The target here is a tetratricopeptide repeat protein from Streptomyces, possibly one domain of a longer chain. Repeats of this family are built from paired helices and often serve as docking surfaces for other proteins.

Target: MRRVSGLDPQKVRQDAAERPADVAAQSAAADLDLVGGHVDDAFGRLVDTVRVTAGDDRNKARLHLLDLFEVVGAEDPRVTAARTALARVLF

The binder is a nanobody, a single antibody domain that makes most of its contacts through three loops, CDR1 to CDR3. Numbering simply counts along each chain as shown, not by an antibody scheme.

Starting design: QVQLVESGGALVQPGGSLRLSCAASGFTVGDSVMRWYRQAPGKEREWVAGMLEGGSLISYEDSVKGRFTISRDDARNTVYLQMNSLKPEDTAVYYCNVLRRGEYWGQGTQVTVSS

Modelled complex:
């Protein structure tokens, strides 16, 4: 059985830097940003990931971003701003 | 109703250790993004450590890495910050923080590191 504890933050950031269209890597990096209190960075990362992906990958990135909106709270001004940014990428 | 109550802050000598507790109610700590912040006199509140829901990702601010450890006890619905090798620079009010359908803060607990 693999270890219950998760990923190495340094590797998470490195993987995301190396693979900008890898949704799993970008999602992990966004989670790390969120843990560190860098909410706008987390949102910007996933919006950028939606921008550069298509099809199923794009949908996965969008859904992860929506999950983070729920975590932060729908009324947070940073969520409101990120919803606008997301809409511009999708349409 | 989401509530966070920090405890365990004290006066300690440099090099000492202290464990802070954050007792949570109204939500489950294991399903939430839990973080510790601190605010020294005259300074902005700064992030110290955080834990993703499920515990899959834990991260620390560089100046506390290797000295501080965040953990949780799901049975007690409590998050801890174990602080070792304390320095005068660690003197601050320490706050527990949760992200779960909003952001919530505890009242803080004072840690003073002084001879």
């Amino acid at each position: 059985m693999r270890r219950v504890s998760g990923l190495d933050p340094q590797k998470v950031r490195q993987d995301a830097a190396e693979r900008p269209a890898d949704v799993a890597a970008q999602s992990a990096a966004a989670d790390l940003d969120l843990v560190g209190g860098h909410v706008d960075d987390a949102f910007g990362r996933l919006v950028d990931t939606v921008r550069v992906t298509a099809g199923d990958d794009r949908n996965k990135a969008r859904l992860h971003l929506l999950d983070l909106f729920e975590v932060v709270g729908a009324e947070d001004p940073r969520v409101t701003a990120a919803r606008t940014a997301l809409a511009r990428v999708l349409f | 109703q989401v509530q966070l109550v920090e405890s365990g802050g004290a006066l300690v000598q440099p090099g000492g250790s202290l464990r802070l507790s954050c007792a949570a109610s109204g939500f489950t700590v294991g399903d939430s993004v839990m973080r510790w912040y601190r605010q020294a006199p005259g300074k902005e509140r700064e992030w110290v450590a955080g834990m993703l829901e499920g515990g899959s990702l834990i991260s620390y601010e560089d100046s506390v890495k290797g000295r501080f450890t965040i953990s949780r006890d799901d049975a007690r619905n409590t998050v801890y910050l174990q602080m070792n090798s304390l320095k005068p620079e660690d003197t601050a009010v320490y706050y527990c923080n949760v992200l779960r359908r909003g952001e919530y803060w505890g009242q803080g607990t004072q840690v003073t590191v002084s001879s």

In the modelled complex, the binder sits over a mostly greasy patch on the target's helices. Binder V33, R35, W47 and L52 all rest on target V35, and the R35 side chain also H-bonds to the backbone of target L34. In CDR2, binder L57 lies against target L7, D31 and L32, while the backbone of S56 bonds to that of L7. In CDR3, binder L99 fills in against target L34, V71 and V72, R101 forms a salt bridge with target E70, and the backbones of R101 and G102 bond to the V71–V72 stretch. Binder E103 pairs with target R78.

Keep in mind that both the structures and the outcomes are computed: a prediction model's view of the interface decides each label, and nothing has been measured in a lab. Each candidate is compared with the incumbent, the best design so far.

The opening candidate carries two CDR3 swaps, L99→F and R100→I. Its predicted binding is weaker, so the incumbent stays. F99 keeps L99's contacts with target L34, V71 and V72 and adds V39, while residue 100 only grazes V71 either way. Binder E103 does end up near target D76, and two negative charges repel, which may cost something.

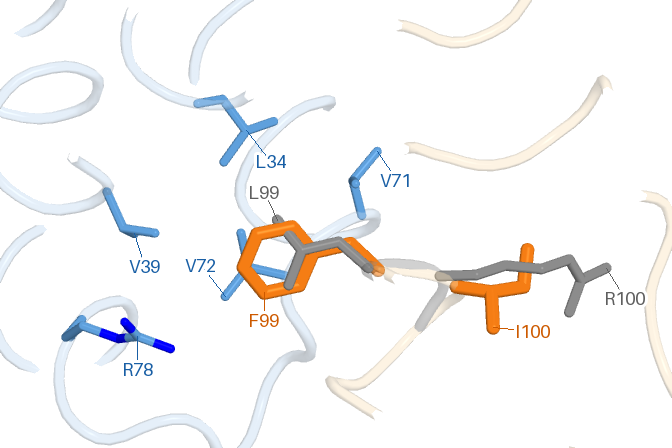
Close-up of L99→F and R100→I, old side chains gray, new ones orange and target residues blue, including L34, V39, V71 and V72. In every panel, a dashed line is a polar contact in that particular model; some don't hold up in repeat predictions, and the text doesn't count them.

Next come two neighbouring CDR2 swaps, G55→N and S56→N. Computed binding goes down, and the incumbent is kept. The backbone bond from S56 to target L7 disappears, N56 rests on target V4 instead, and G102 loses its backbone bond to V71. A polar asparagine against a greasy valine is probably a poor trade for those bonds.

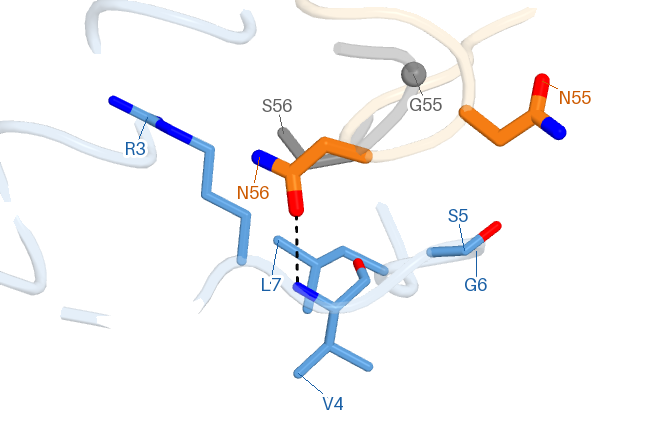
G55→N and S56→N beside target V4, S5, G6 and L7.

A single swap follows at the CDR3 glycine, G102→T. It is predicted to weaken binding by a large margin, and the incumbent stands. G102 bonds through its backbone to target V71 and V72; with threonine there, the model can't place the residue with any confidence. Glycine has no side chain, so the likely problem is that there is little room for one.

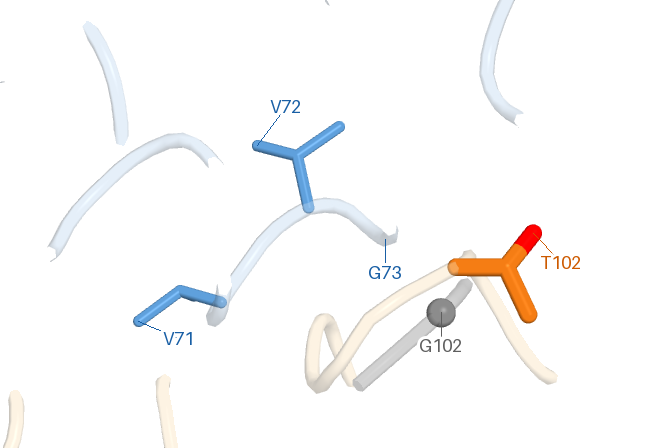
G102→T laid onto the earlier design's pose, near target V71, V72 and G73.

This candidate has R101→N alone. Predicted binding is essentially unchanged, which isn't enough to replace the incumbent. The salt bridge to target E70 is gone, but the N101 side chain H-bonds to E70's backbone, and the residue's own backbone bond to V71 survives. That suggests a polar side chain can stand in for the charged one here.

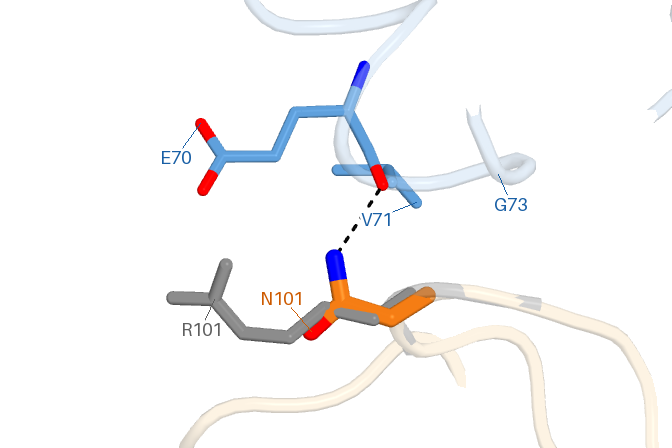
R101→N beside target E70, V71 and G73.

Now a pair, I58→L in CDR2 with G102→S in CDR3. Predicted binding is much weaker, and the incumbent carries on. I58 only grazes target P9, while G102 holds the backbone bonds to V71 and V72; neither replacement is placed confidently. Even serine's small side chain may be too much at 102, though the pairing leaves I58→L untested on its own.

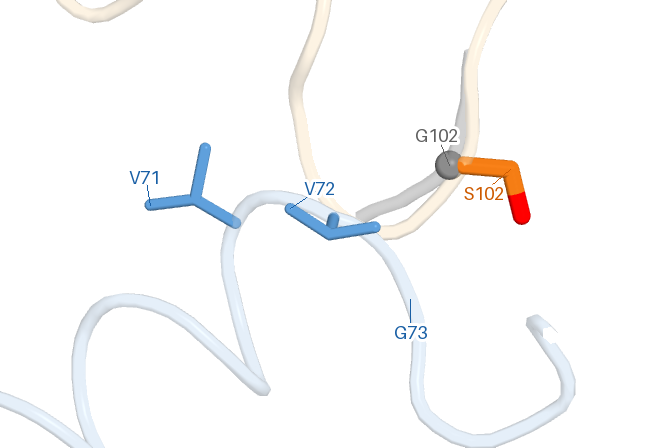
G102→S laid onto the earlier design's pose, with target V71, V72 and G73.

The next swap is S59→G, by itself. Computed binding goes down sharply, so nothing is carried forward. S59 makes light contact with target P9, L32 and V35, and glycine keeps only the V35 touch. Losing the side chain loses those contacts, but they are so slight that they don't really account for a drop this large.

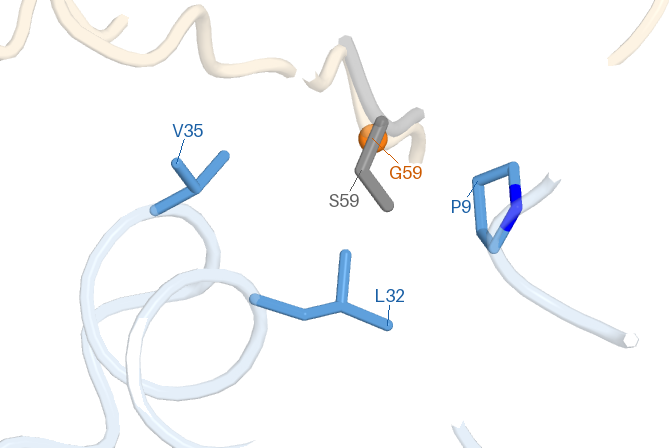
S59→G near target P9, L32 and V35.

Two adjacent CDR3 swaps come together here, R101→K and G102→V. This is predicted to weaken binding severely, and the incumbent remains. R101's salt bridge to target E70 and the backbone bonds of both residues all lack a confident replacement. Lysine keeps the positive charge, so the bulkier residue at 102 is the likelier culprit, but the pair can't prove it.

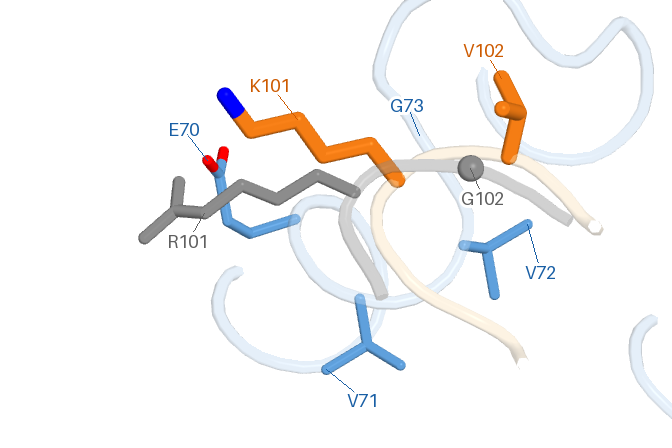
R101→K and G102→V laid onto the earlier design's pose, near target E70, V71, V72 and G73.

S59→D in CDR2 is paired with G102→Q in CDR3. The result is far weaker predicted binding, and the incumbent holds. Neither new residue gets a reliable position, so S59's light touches on target P9, L32 and V35 and G102's backbone bonds to V71 and V72 can't be counted on. A charged aspartate suits a greasy neighbourhood poorly, but which swap does the damage is unresolved.

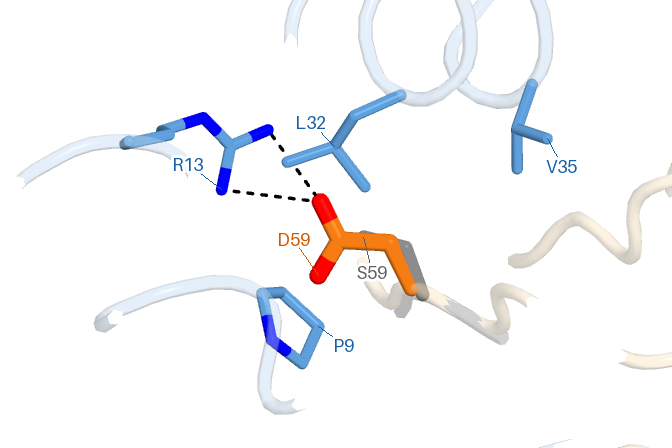
S59→D with target P9, R13, L32 and V35.

R35→T in CDR1 is tried alone. Predicted binding stays about level, and the incumbent keeps its place. The side-chain H-bond to the backbone of target L34 vanishes, and T35 merely brushes V35. Binder E103 again sits near target D76, this time at no visible cost, so that repulsion is a weak explanation for the L99→F, R100→I result. R35 seems to contribute less than its contacts suggest.

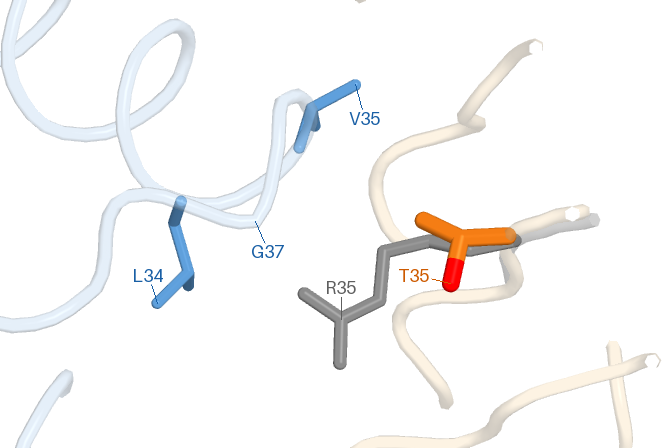
R35→T beside target L34, V35 and G37.

Another lone swap, E53→Q, in CDR2. Predicted binding is stronger, and Q53 joins the incumbent. E53 has no steady contact with the target, while Q53 lightly touches V71. An uncharged side chain probably sits more easily near a valine than a charged one, but so small a contact only partly explains the gain.

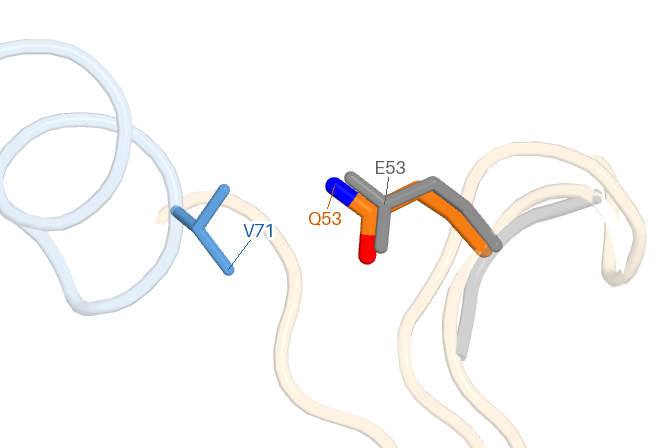
E53→Q near target V71.

Two tyrosines arrive at once: R35→Y and L52→Y. Computed binding drops heavily, and the incumbent, now with Q53, is retained. Y35 still bonds to the backbone of target L34 and reaches G37, and Y52 lies on L34 and V35. But the whole pose shifts: V33 and W47 come off target V35, and S56 loses its backbone bond to L7. Two bulky rings may simply be more than this spot can absorb.

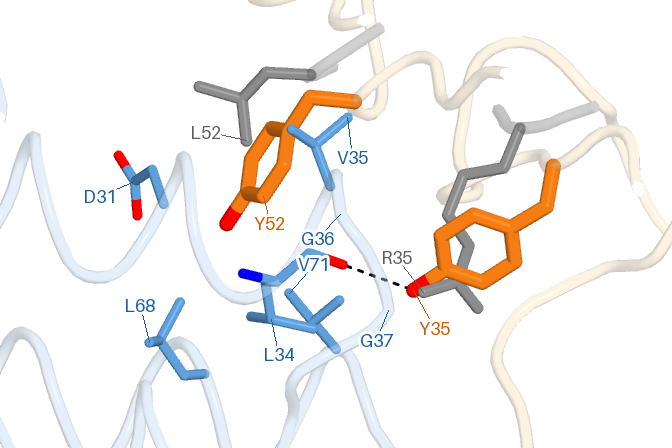
R35→Y and L52→Y among target D31, L34, V35, G37 and L68.

Here S56→T in CDR2 goes with R100→L in CDR3. Predicted binding is weaker, so the incumbent is unchanged. T56 keeps the backbone bond to target L7, and L100 grazes V71 just as R100 does. What changes is next door, where R101 still lies on target E70 but no longer forms its salt bridge. Since R101→N costs almost nothing, that loss alone doesn't explain the result.

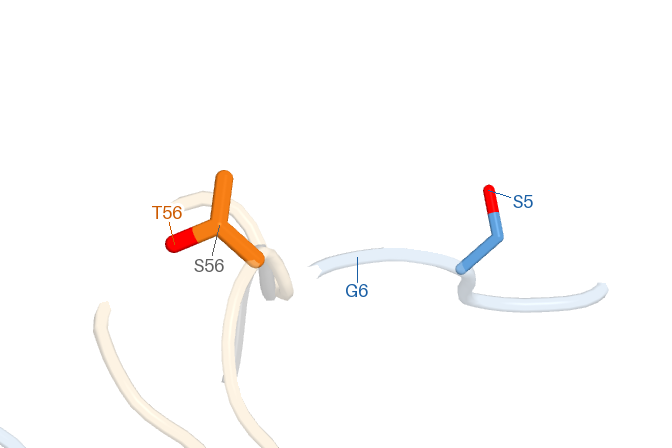
S56→T beside target S5 and G6.

G30→D in CDR1 is combined with G102→R in CDR3. Binding is predicted to be far weaker, and the incumbent stays put. Residue 30 has no steady target contact before or after. R102 only skims target V71 and V72, and the backbone bonds G102 makes there are gone. A long, charged side chain is a likely misfit beside two valines.

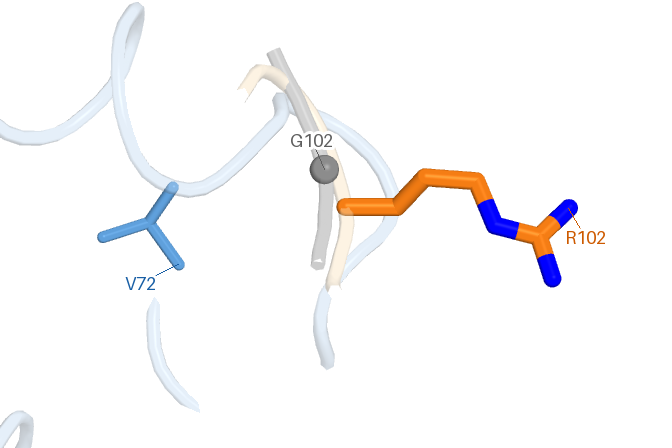
G102→R near target V72.

The next candidate pairs L52→F in CDR2 with G102→N in CDR3. Predicted binding is stronger, and both swaps enter the incumbent. L52 touches target D31 and V35; F52 keeps those and adds L34 and L68. N102, meanwhile, only skims V71 and V72 and gives up the backbone bonds. The larger aromatic surface on greasy residues plausibly outweighs that loss, though the pair alone can't show it.

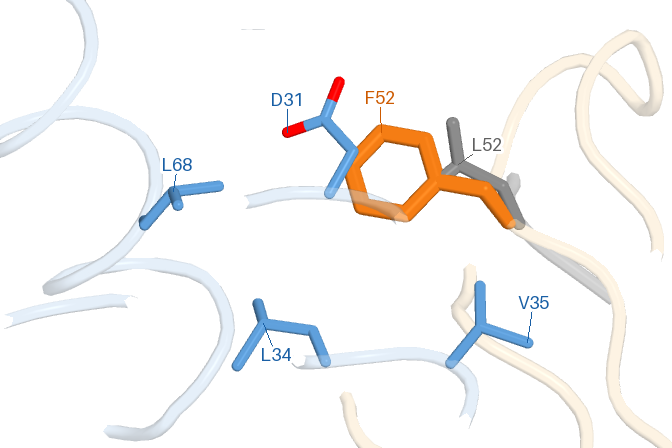
L52→F among target D31, L34, V35 and L68.

R35→H and L99→V are swapped together. The prediction is much weaker binding, and the incumbent survives. H35 bonds to the backbones of target L34 and V35, but V99 reaches only V72, where L99 also covers L34 and V71. Binder V33 leaves V35, S59 leaves P9, and R101 loses its backbone bond to V71. Valine is smaller than leucine, so it may leave the patch underfilled.

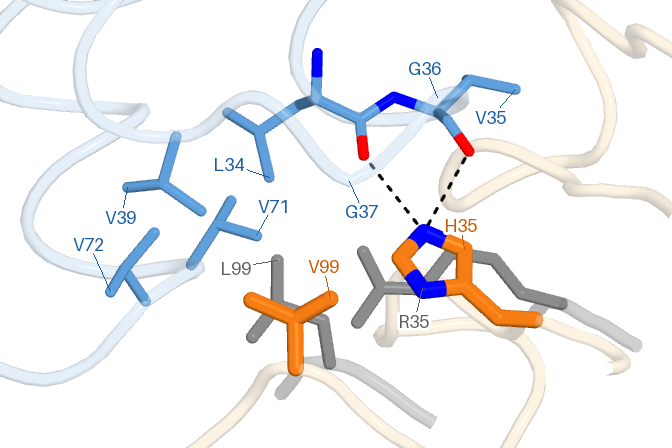
R35→H and L99→V with target L34, V35, G37, V71 and V72.

One swap now, F52→L, with N102 still in place. Computed binding falls a long way, and F52 is kept. L52 returns to touching only target D31 and V35, losing L34 and L68, and S59 comes off P9. This isolates the position: with N102 present, the phenylalanine matters a great deal, probably because it covers more greasy surface.

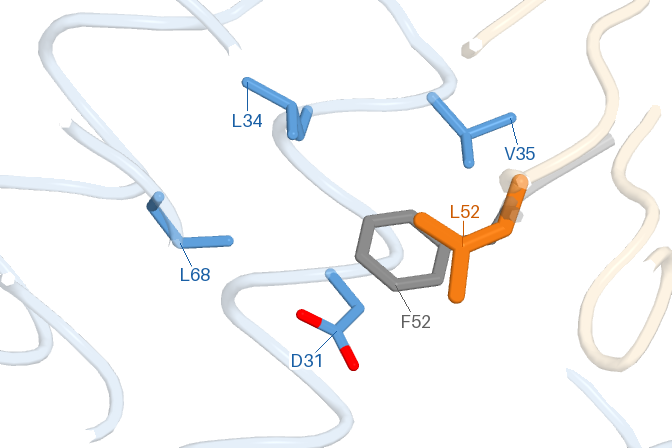
F52→L beside target D31, L34, V35 and L68.

I58→W is joined by R101→Y. Predicted binding is far weaker, leaving the incumbent as it is. W58 moves onto target G6, while Y101 lies against E70 and keeps the backbone bond to V71. S59 loses its contact with P9. The bulk of tryptophan may disturb that neighbour, but the two swaps can't be separated.

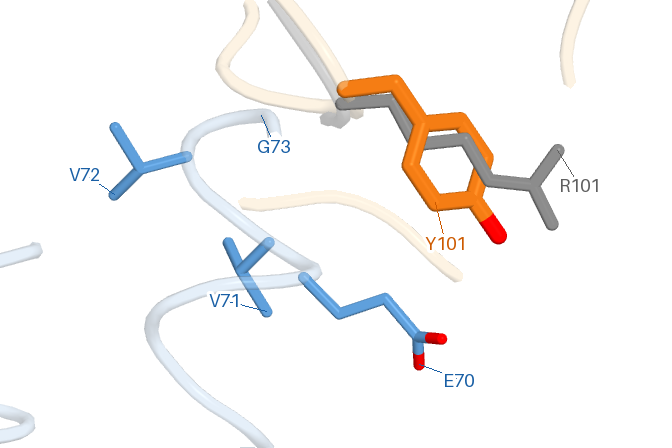
R101→Y near target E70, V71, V72 and G73.

L57→F in CDR2 appears alongside L99→E in CDR3. This is predicted to weaken binding greatly, and the incumbent persists. L57 covers target L7, D31 and L32, and L99 covers L34, V71 and V72; neither replacement is placed reliably. A negative charge facing leucine and valines is an obvious suspect, but L57→F may share the blame.

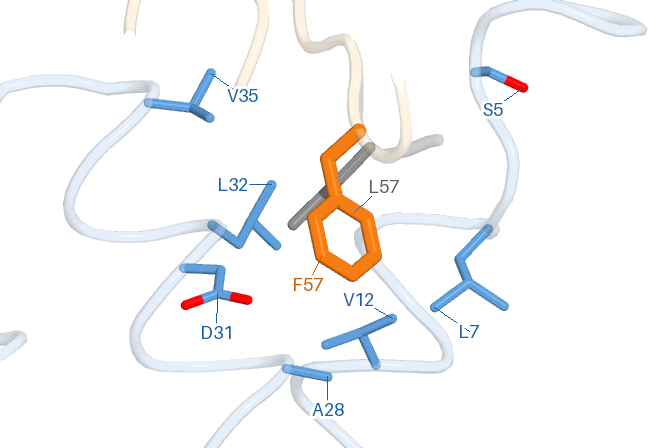
L57→F among target L7, V12, A28, D31 and L32.

This candidate combines V33→I in CDR1 with N102→G, which restores the original glycine. Computed binding goes up, and both swaps are carried forward. I33 extends from target V35 to L34 and V71 as well, and G102 regains its backbone bonds to V71 and V72. F52 gives up L34 and L68 but holds D31 and V35. More greasy contact and recovered backbone bonds both fit the gain; their shares are unknown.

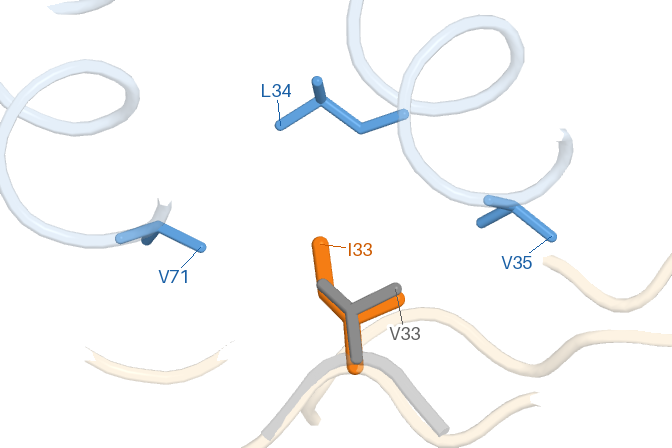
V33→I beside target L34, V35 and V71.

That last incumbent is the overall best. It differs from the start by V33→I, L52→F and E53→Q, and its predicted binding is far stronger, with a confidently modelled interface.

Final design: QVQLVESGGALVQPGGSLRLSCAASGFTVGDSIMRWYRQAPGKEREWVAGMFQGGSLISYEDSVKGRFTISRDDARNTVYLQMNSLKPEDTAVYYCNVLRRGEYWGQGTQVTVSS

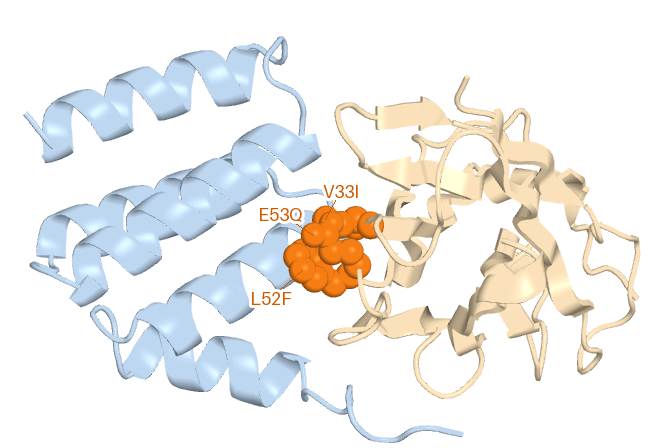
The whole final complex, target pale blue and binder pale orange, with the side chains that differ from the start as orange spheres.

So what does this target want, as far as the predictions go? Above all, greasy side chains of the right size over its L34, V35, V71 and V72. At binder position 52, phenylalanine is favored over leucine, clearly so when 102 is asparagine; tyrosine fails only in company with R35→Y. Isoleucine at 33 looks good, but it arrives with the return of G102. Leucine is the safest choice at 99: phenylalanine, valine and glutamate all appear in weaker candidates, though always with a second swap. Leucine at 57 also makes broad contact, and its only replacement is tested in a pair.

Keep glycine at 102. Threonine alone is costly there, and serine, valine, glutamine and arginine all turn up in much weaker pairs. Asparagine gets by alongside F52, but the best design has glycine again. Keep serine at 59 too, since even glycine is predicted to hurt badly, for reasons the contacts don't fully show.

Polar positions are more forgiving. At 101, asparagine does about as well as arginine, so a polar side chain near target E70 seems to be enough, with the backbone bond to V71 kept. At 35, threonine roughly matches arginine, while tyrosine and histidine appear only in poor pairs. At 53, neutral glutamine is favored over glutamate. The things to avoid are charge facing the greasy patch, side chains at 102, and extra bulk added without checking whether neighbouring contacts survive.